The target is a bacterial nucleotidyltransferase family protein.

Target sequence: MQVSPFDELTFFRAIANSGARAVLIGRQALIALGMPVMTSDYDFWIAGDDITRFNDALRPFEMFPTRSPEEARANGRYIVEGDEHVDVLVAKSVSTIDGDMVHFDEVWGRHVRLTITEGVTIALPCIDDLIRTKRFGARPRDADDIRWLERLRVDQP

Starting minibinder sequence: SIVREIYLIIRDTVMALLDAIMAELDKSGDLRDPAAIQAVQSLRLIYNAAHRTKKRDERAQRRRQ

Here is the predicted structure of the unmutated complex.
Amino acid sequence: MQVSPFDELTFFRAIANSGARAVLIGRQALIALGMPVMTSDYDFWIAGDDITRFNDALRPFEMFPTRSPEEARANGRYIVEGDEHVDVLVAKSVSTIDGDMVHFDEVWGRHVRLTITEGVTIALPCIDDLIRTKRFGARPRDADDIRWLERLRVDQP
Amino acid sequence: SIVREIYLIIRDTVMALLDAIMAELDKSGDLRDPAAIQAVQSLRLIYNAAHRTKKRDERAQRRRQ
């Protein structure tokens, strides 16, 4: 059996070219900003109307959604799984552990683009919004991740 | 398996290099150093490829059982 290796740059290019409004969140976003940590998962927050566009972009990598678009929108999240694991948030808004409400449309309106290499650009929340997404739930090391982002924000040009 | 052993070597090596980069960034305070950013990206790619190979091997072994 011949196995085609996953290529992260092609993966990011496919998402960027999908037409889906998708921002990279979680530790992969921090790594893209230079935090020297590891993770084996990808996390995205996407517009609920763009689920099919996002899923179709991942099909060439033999990655498939765990829920129909209807189920995903109703649940507010789903997974695209194959050799890689992609957690997908699709809720229009999510409350933080502090009780603040974060709205996808505002996060998308403030997003920044990061050029990883020539021809590959990914969308990220601005640093303030990325900090907000770290407060959606209690994951291990969220406090460390927030402290890194706060330091990075101070160095922001 | 040999695949798992190679994965563990790569994982441990990448973790050590990332720890060293973290220590240098803590000393310098320059969290946006371009060389550090590029190094972290390169290490991400190495780790992800090794992890993916390990996952495919584990899946193949489960299918045989």

All structures and binding outcomes here are computed predictions, not measurements.

## Step 1: Met15Phe

With Met15Phe, in the binder's first helix, predicted binding drops sharply. Met15 rests against target Met38, a pairing of flexible nonpolar side chains. The phenylalanine variant cannot be placed reliably on the target, so its contacts offer no explanation. The starting design remains the running best.

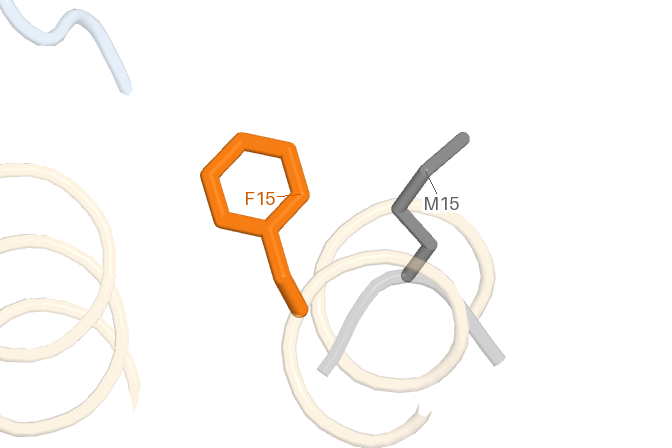
Met15Phe, with the old binder overlaid on the new pose, the old side chain gray and the new orange; target residues, blue in close-ups, are too distant to appear. Throughout, dashed lines are the polar contacts of just the one model drawn; the description keeps to bonds found in a majority of the models.

## Step 2: Arg56His

Arg56His, in the second helix, is a predicted improvement. Arg56 forms a salt bridge with target Asp83, whereas histidine finds no steady partner. Binder Leu45 also leaves target Glu8, and binder Arg52 loses its bridge to target Glu84. These losses do not explain the gain, but His56 is carried forward.

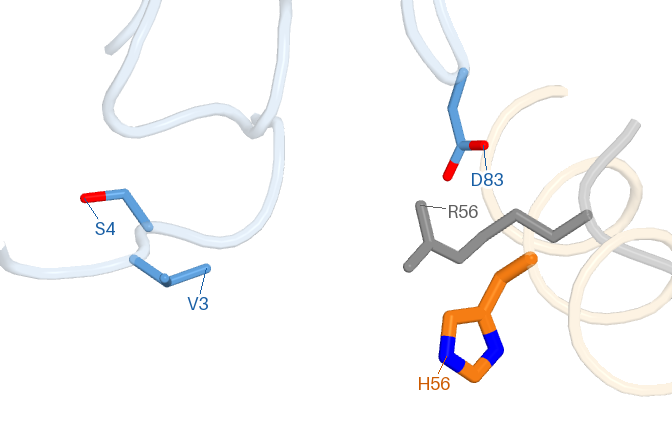
Arg56His, with target Val3, Ser4 and Asp83.

## Step 3: Lys55Tyr

The Lys55Tyr variant, altered in the second helix, is predicted to perform worse than the running best. Both side chains lie against target Asp83. A positive charge may suit this acidic loop better than a large neutral ring, although the contacts do not establish that. Lys55 stays.

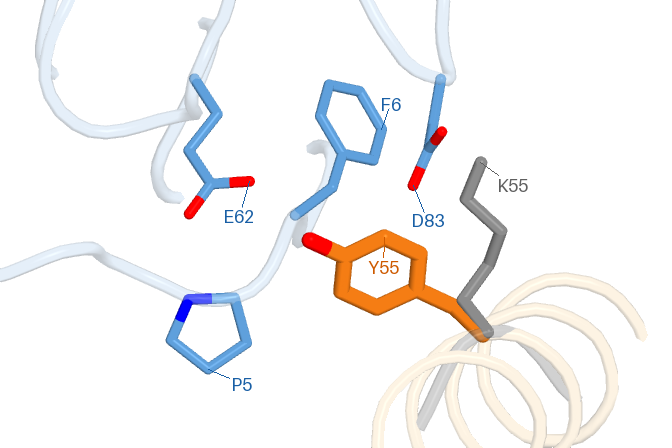
Lys55Tyr, with the old binder overlaid on the new pose, and target Pro5, Phe6, Glu62 and Asp83.

## Step 4: Arg11Ile and Arg32Ile

With Arg11Ile in the first helix and Arg32Ile in the connecting loop, the modelled interface is likely far worse than that of the running best. Arg11 only grazes target Met38, while Arg32 lies against target Leu152 and Gln156 and hydrogen bonds to the latter. Isoleucine's side chain cannot make that bond, but the variant has no dependable placement, and neither change can be blamed alone. Both are dropped.

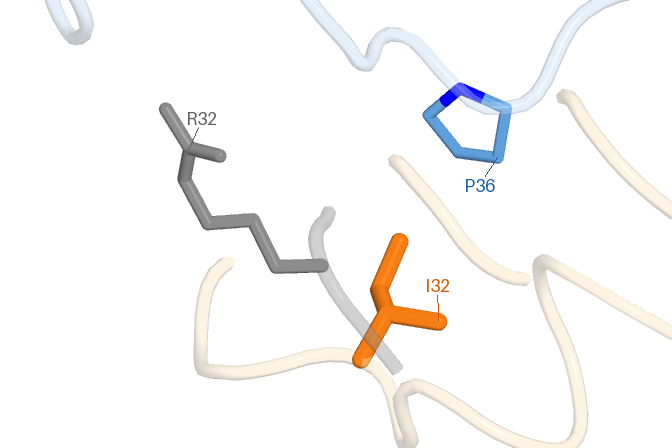
Arg32Ile, with the old binder overlaid on the new pose, and target Pro36.

## Step 5: Arg44Asn

If Arg44Asn is introduced into the second helix, binding is predicted to improve greatly. Asparagine keeps arginine's contact with target Ile31 but trades a salt bridge to target Glu8 for a hydrogen bond to the backbone of target Val37. Binder Ile37 and Val40 gain contacts with target Gly34 and Met35, respectively, while binder Gln41 loses a bond to the target backbone. The shorter amide plausibly lets the helix settle against this target loop. Asn44 joins the running best.

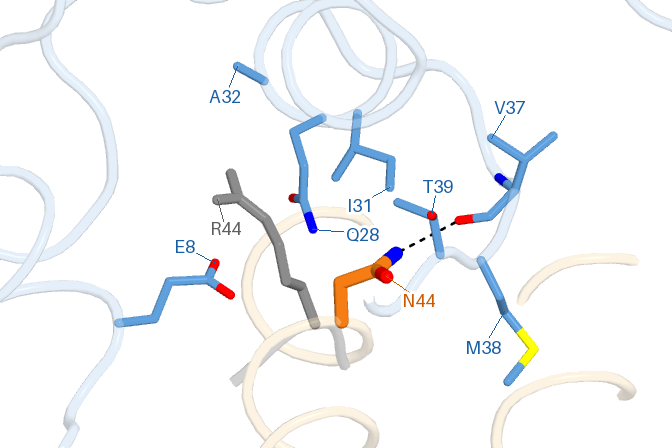
Arg44Asn, with target residues including Glu8, Ile31 and Val37.

## Step 6: Leu18Tyr and Lys55His

With Leu18Tyr in the first helix and Lys55His in the second, predicted binding stays put. Tyr18 covers target Pro36, Val37 and Met38 as leucine does, suggesting room for a ring. His55 touches target Asp83 without lysine's hydrogen bond to its backbone. Binder Asn44 switches its bonding from target Val37 to Glu8 and Gln28. The effects could offset each other, and neither change is kept.

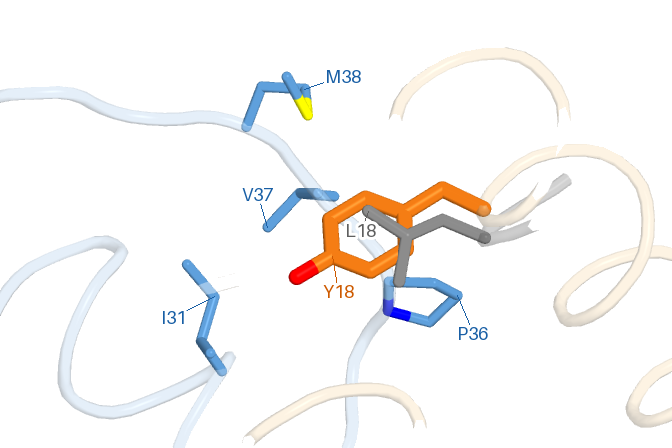
Leu18Tyr, with target Ile31, Pro36, Val37 and Met38.

## Step 7: Asn48Met and His56Arg

Asn48Met with His56Arg, both in the second helix, is a predicted improvement. Position 48 exchanges a hydrogen bond to target Glu8 for packing against target Ser40 and Tyr42, whose aromatic ring suits methionine. His56, by now hydrogen bonded to target Asp83, reverts to arginine and restores the salt bridge. Either change may contribute, and both are carried forward.

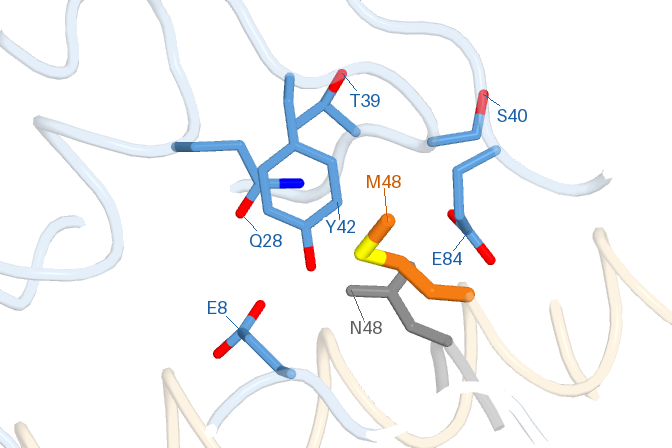
Asn48Met, with target residues including Glu8, Ser40 and Tyr42.

## Step 8: Met22Arg

The Met22Arg variant, altered in the first helix, is predicted to perform on par with the running best. Methionine touches target Met35, Pro36 and Trp148, and arginine retains the last two. It adds a salt bridge to target Asp144 but sits near the positive target Arg151, so attraction and repulsion may cancel. Met22 stays.

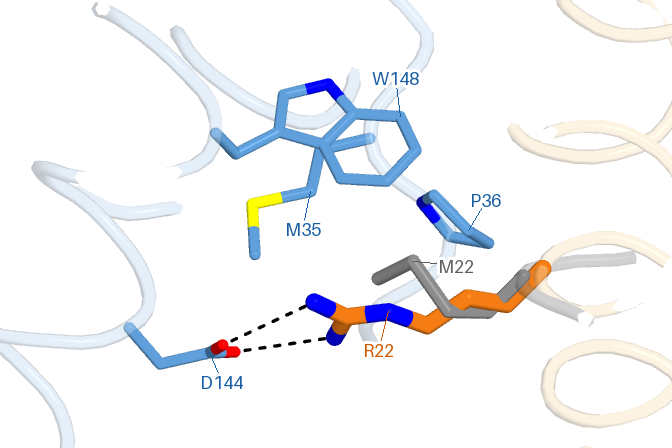
Met22Arg, with target Met35, Pro36, Asp144 and Trp148.

## Step 9: Met15Trp

For Met15Trp, in the first helix, the modelled interface is likely equal to that of the running best. Tryptophan leans on target Met38 just as methionine does. Bulk alone therefore seems a poor explanation for the phenylalanine result, though the binder has since changed elsewhere. Met15 is retained.

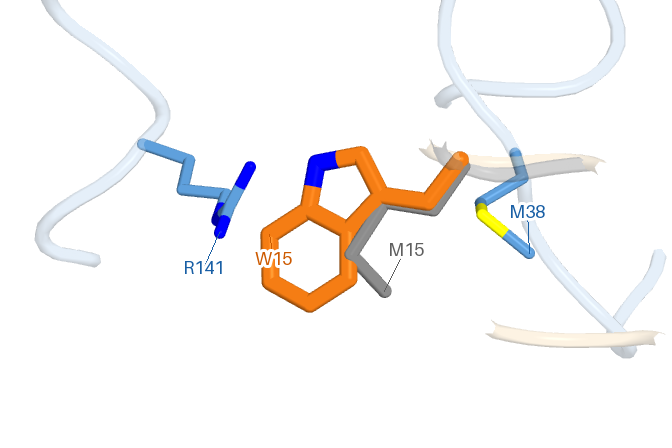
Met15Trp, with target Met38 and Arg141.

## Step 10: Arg56Val

If Arg56Val is introduced into the second helix, binding is expected to stay about the same. Valine still touches target Asp83 but cannot form a salt bridge. The bridge thus appears dispensable, which suggests that Met48 is the likelier source of the gain in step 7. The running best keeps Arg56.

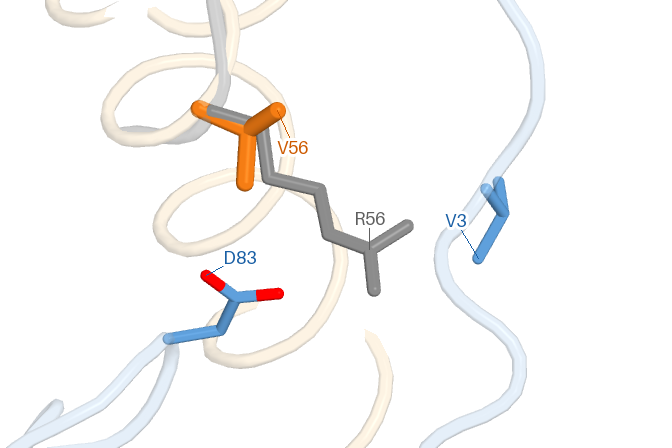
Arg56Val, with target Val3 and Asp83.

## Step 11: Met48Ile

With Met48Ile, in the second helix, predicted binding holds level. The branched isoleucine loses contact with target Ser40 but still reaches target Tyr42. Nonpolar contact with that tyrosine may matter more than exact side chain shape. Met48 remains.

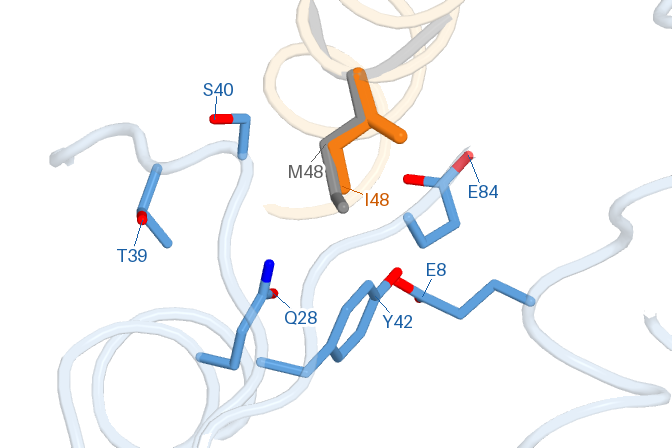
Met48Ile, with target residues including Ser40 and Tyr42.

## Step 12: Arg59His

Arg59His, late in the second helix, is predicted to make little difference. The salt bridge to target Asp83 disappears, and histidine makes no lasting contact. With binder Arg56 already pairing with that aspartate, this bridge may be redundant. The change is not kept.

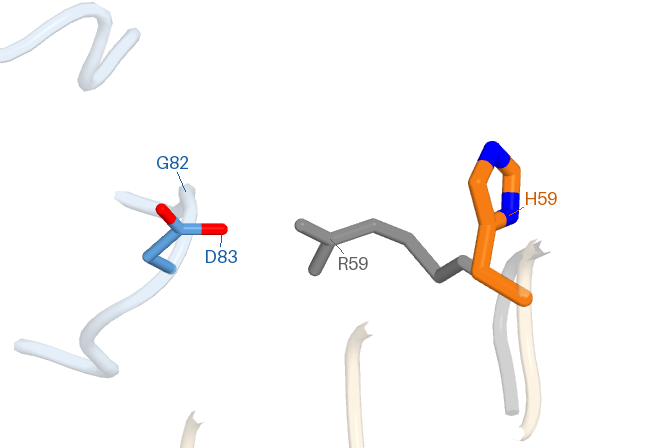
Arg59His, with target Gly82 and Asp83.

## Step 13: Arg52Lys

The Arg52Lys variant, altered in the second helix, is predicted to match the running best. Lysine loses contact with target Phe6 but still touches target Asp83 and bridges to target Glu84. The shared positive charge may account for the tie. Arg52 stays.

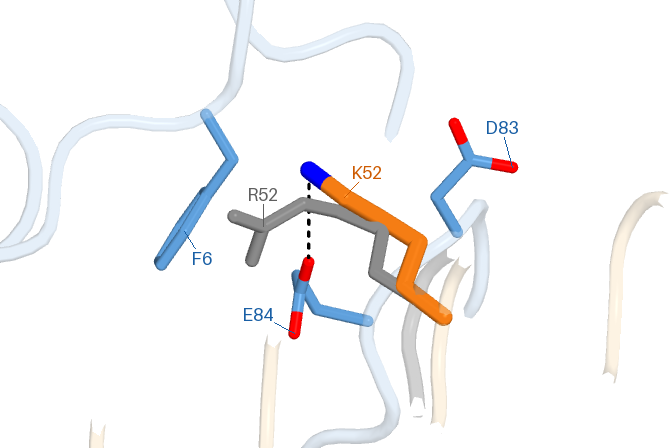
Arg52Lys, with target Phe6, Asp83 and Glu84.

## Step 14: Asp26Tyr and Lys55His

With Asp26Tyr in the first helix and Lys55His in the second, the modelled interface is likely as good as that of the running best. Position 26 swaps a salt bridge with target Arg151 for packing against target Trp148. Position 55 loses its current bridge to target Glu81, keeps a hydrogen bond to the backbone of target Gly82 and touches target Asp83. New packing may compensate for the lost charge pairs. Neither change is adopted.

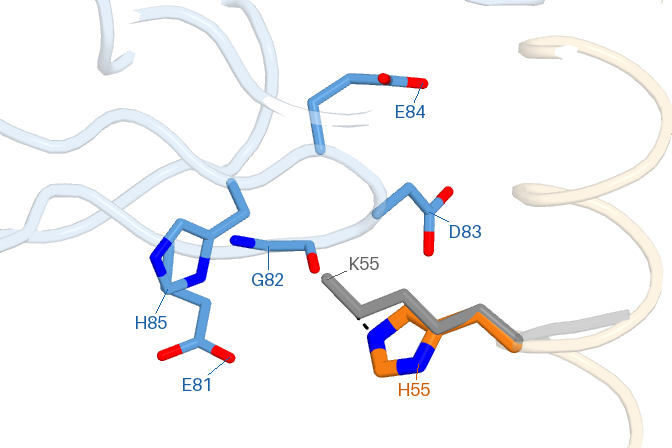
Lys55His, with target Glu81 through His85.

## Step 15: Val14Ile and Arg59Lys

If Val14Ile enters the first helix and Arg59Lys the second, predicted binding is about the same. Although larger than valine, Ile14 only brushes target Met38, while binder Arg11 and Asn44 gain contact with that methionine, perhaps compensating. Lys59 does not sustain the bridge to target Asp83, again suggesting that it is optional. The running best is unchanged.

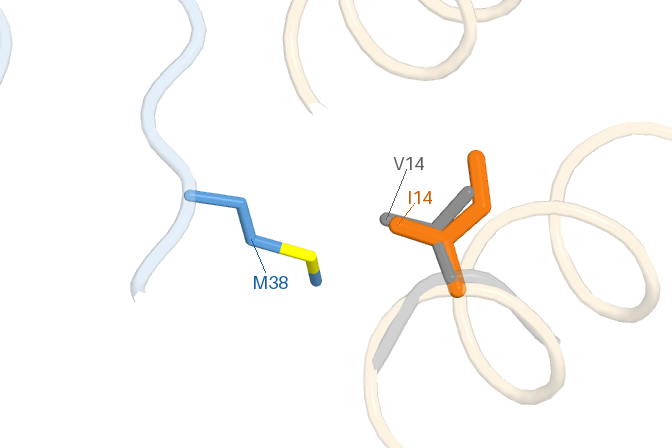
Val14Ile, with target Met38.

## Step 16: Ile37Ser

With Ile37Ser, early in the second helix, predicted binding hardly moves. Isoleucine sits against target Gly34, whereas the small, polar serine only skims target Ala32 and Gly34. Binder Val40 also loses contact with target Ile31 and Gly34, so this packing seems to contribute little. Ile37 is retained.

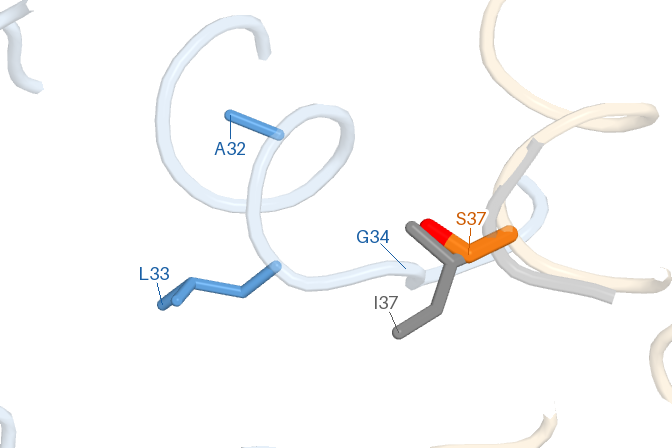
Ile37Ser, with target Ala32, Leu33 and Gly34.

## What the predictions favor

The best design overall comes from step 7. It differs from the start by Arg44Asn and Asn48Met, and its confidently modelled interface ranks far higher.

Final sequence: SIVREIYLIIRDTVMALLDAIMAELDKSGDLRDPAAIQAVQSLNLIYMAAHRTKKRDERAQRRRQ

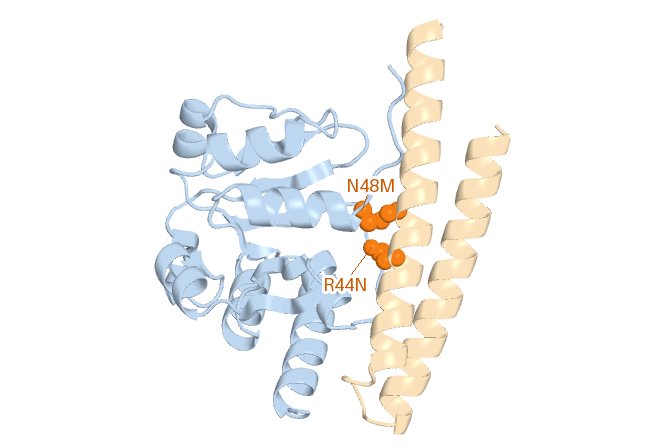
The final complex, with the target pale blue, the binder pale orange and the side chains changed by Arg44Asn and Asn48Met as orange spheres.

The predictions favor a binder that covers the target's Gly34 to Met38 loop with largely nonpolar side chains, here at binder positions 14, 15, 18, 21, 22, 25, 40 and 47. Beside that patch, position 44 does much better with a short amide that can bond to the target backbone than with arginine. Position 48 appears to favor a nonpolar residue, methionine or isoleucine, against target Tyr42.

On one flank, binder Leu31 and Arg32 hold the region around target Leu152. On the other, positive side chains at binder positions 52 and 55 complement the target's acidic Glu81 to Glu84 stretch, while the salt bridges from positions 56 and 59 are individually dispensable. The predictions argue against phenylalanine at 15, tyrosine at 55, and isoleucines at 11 and 32 together.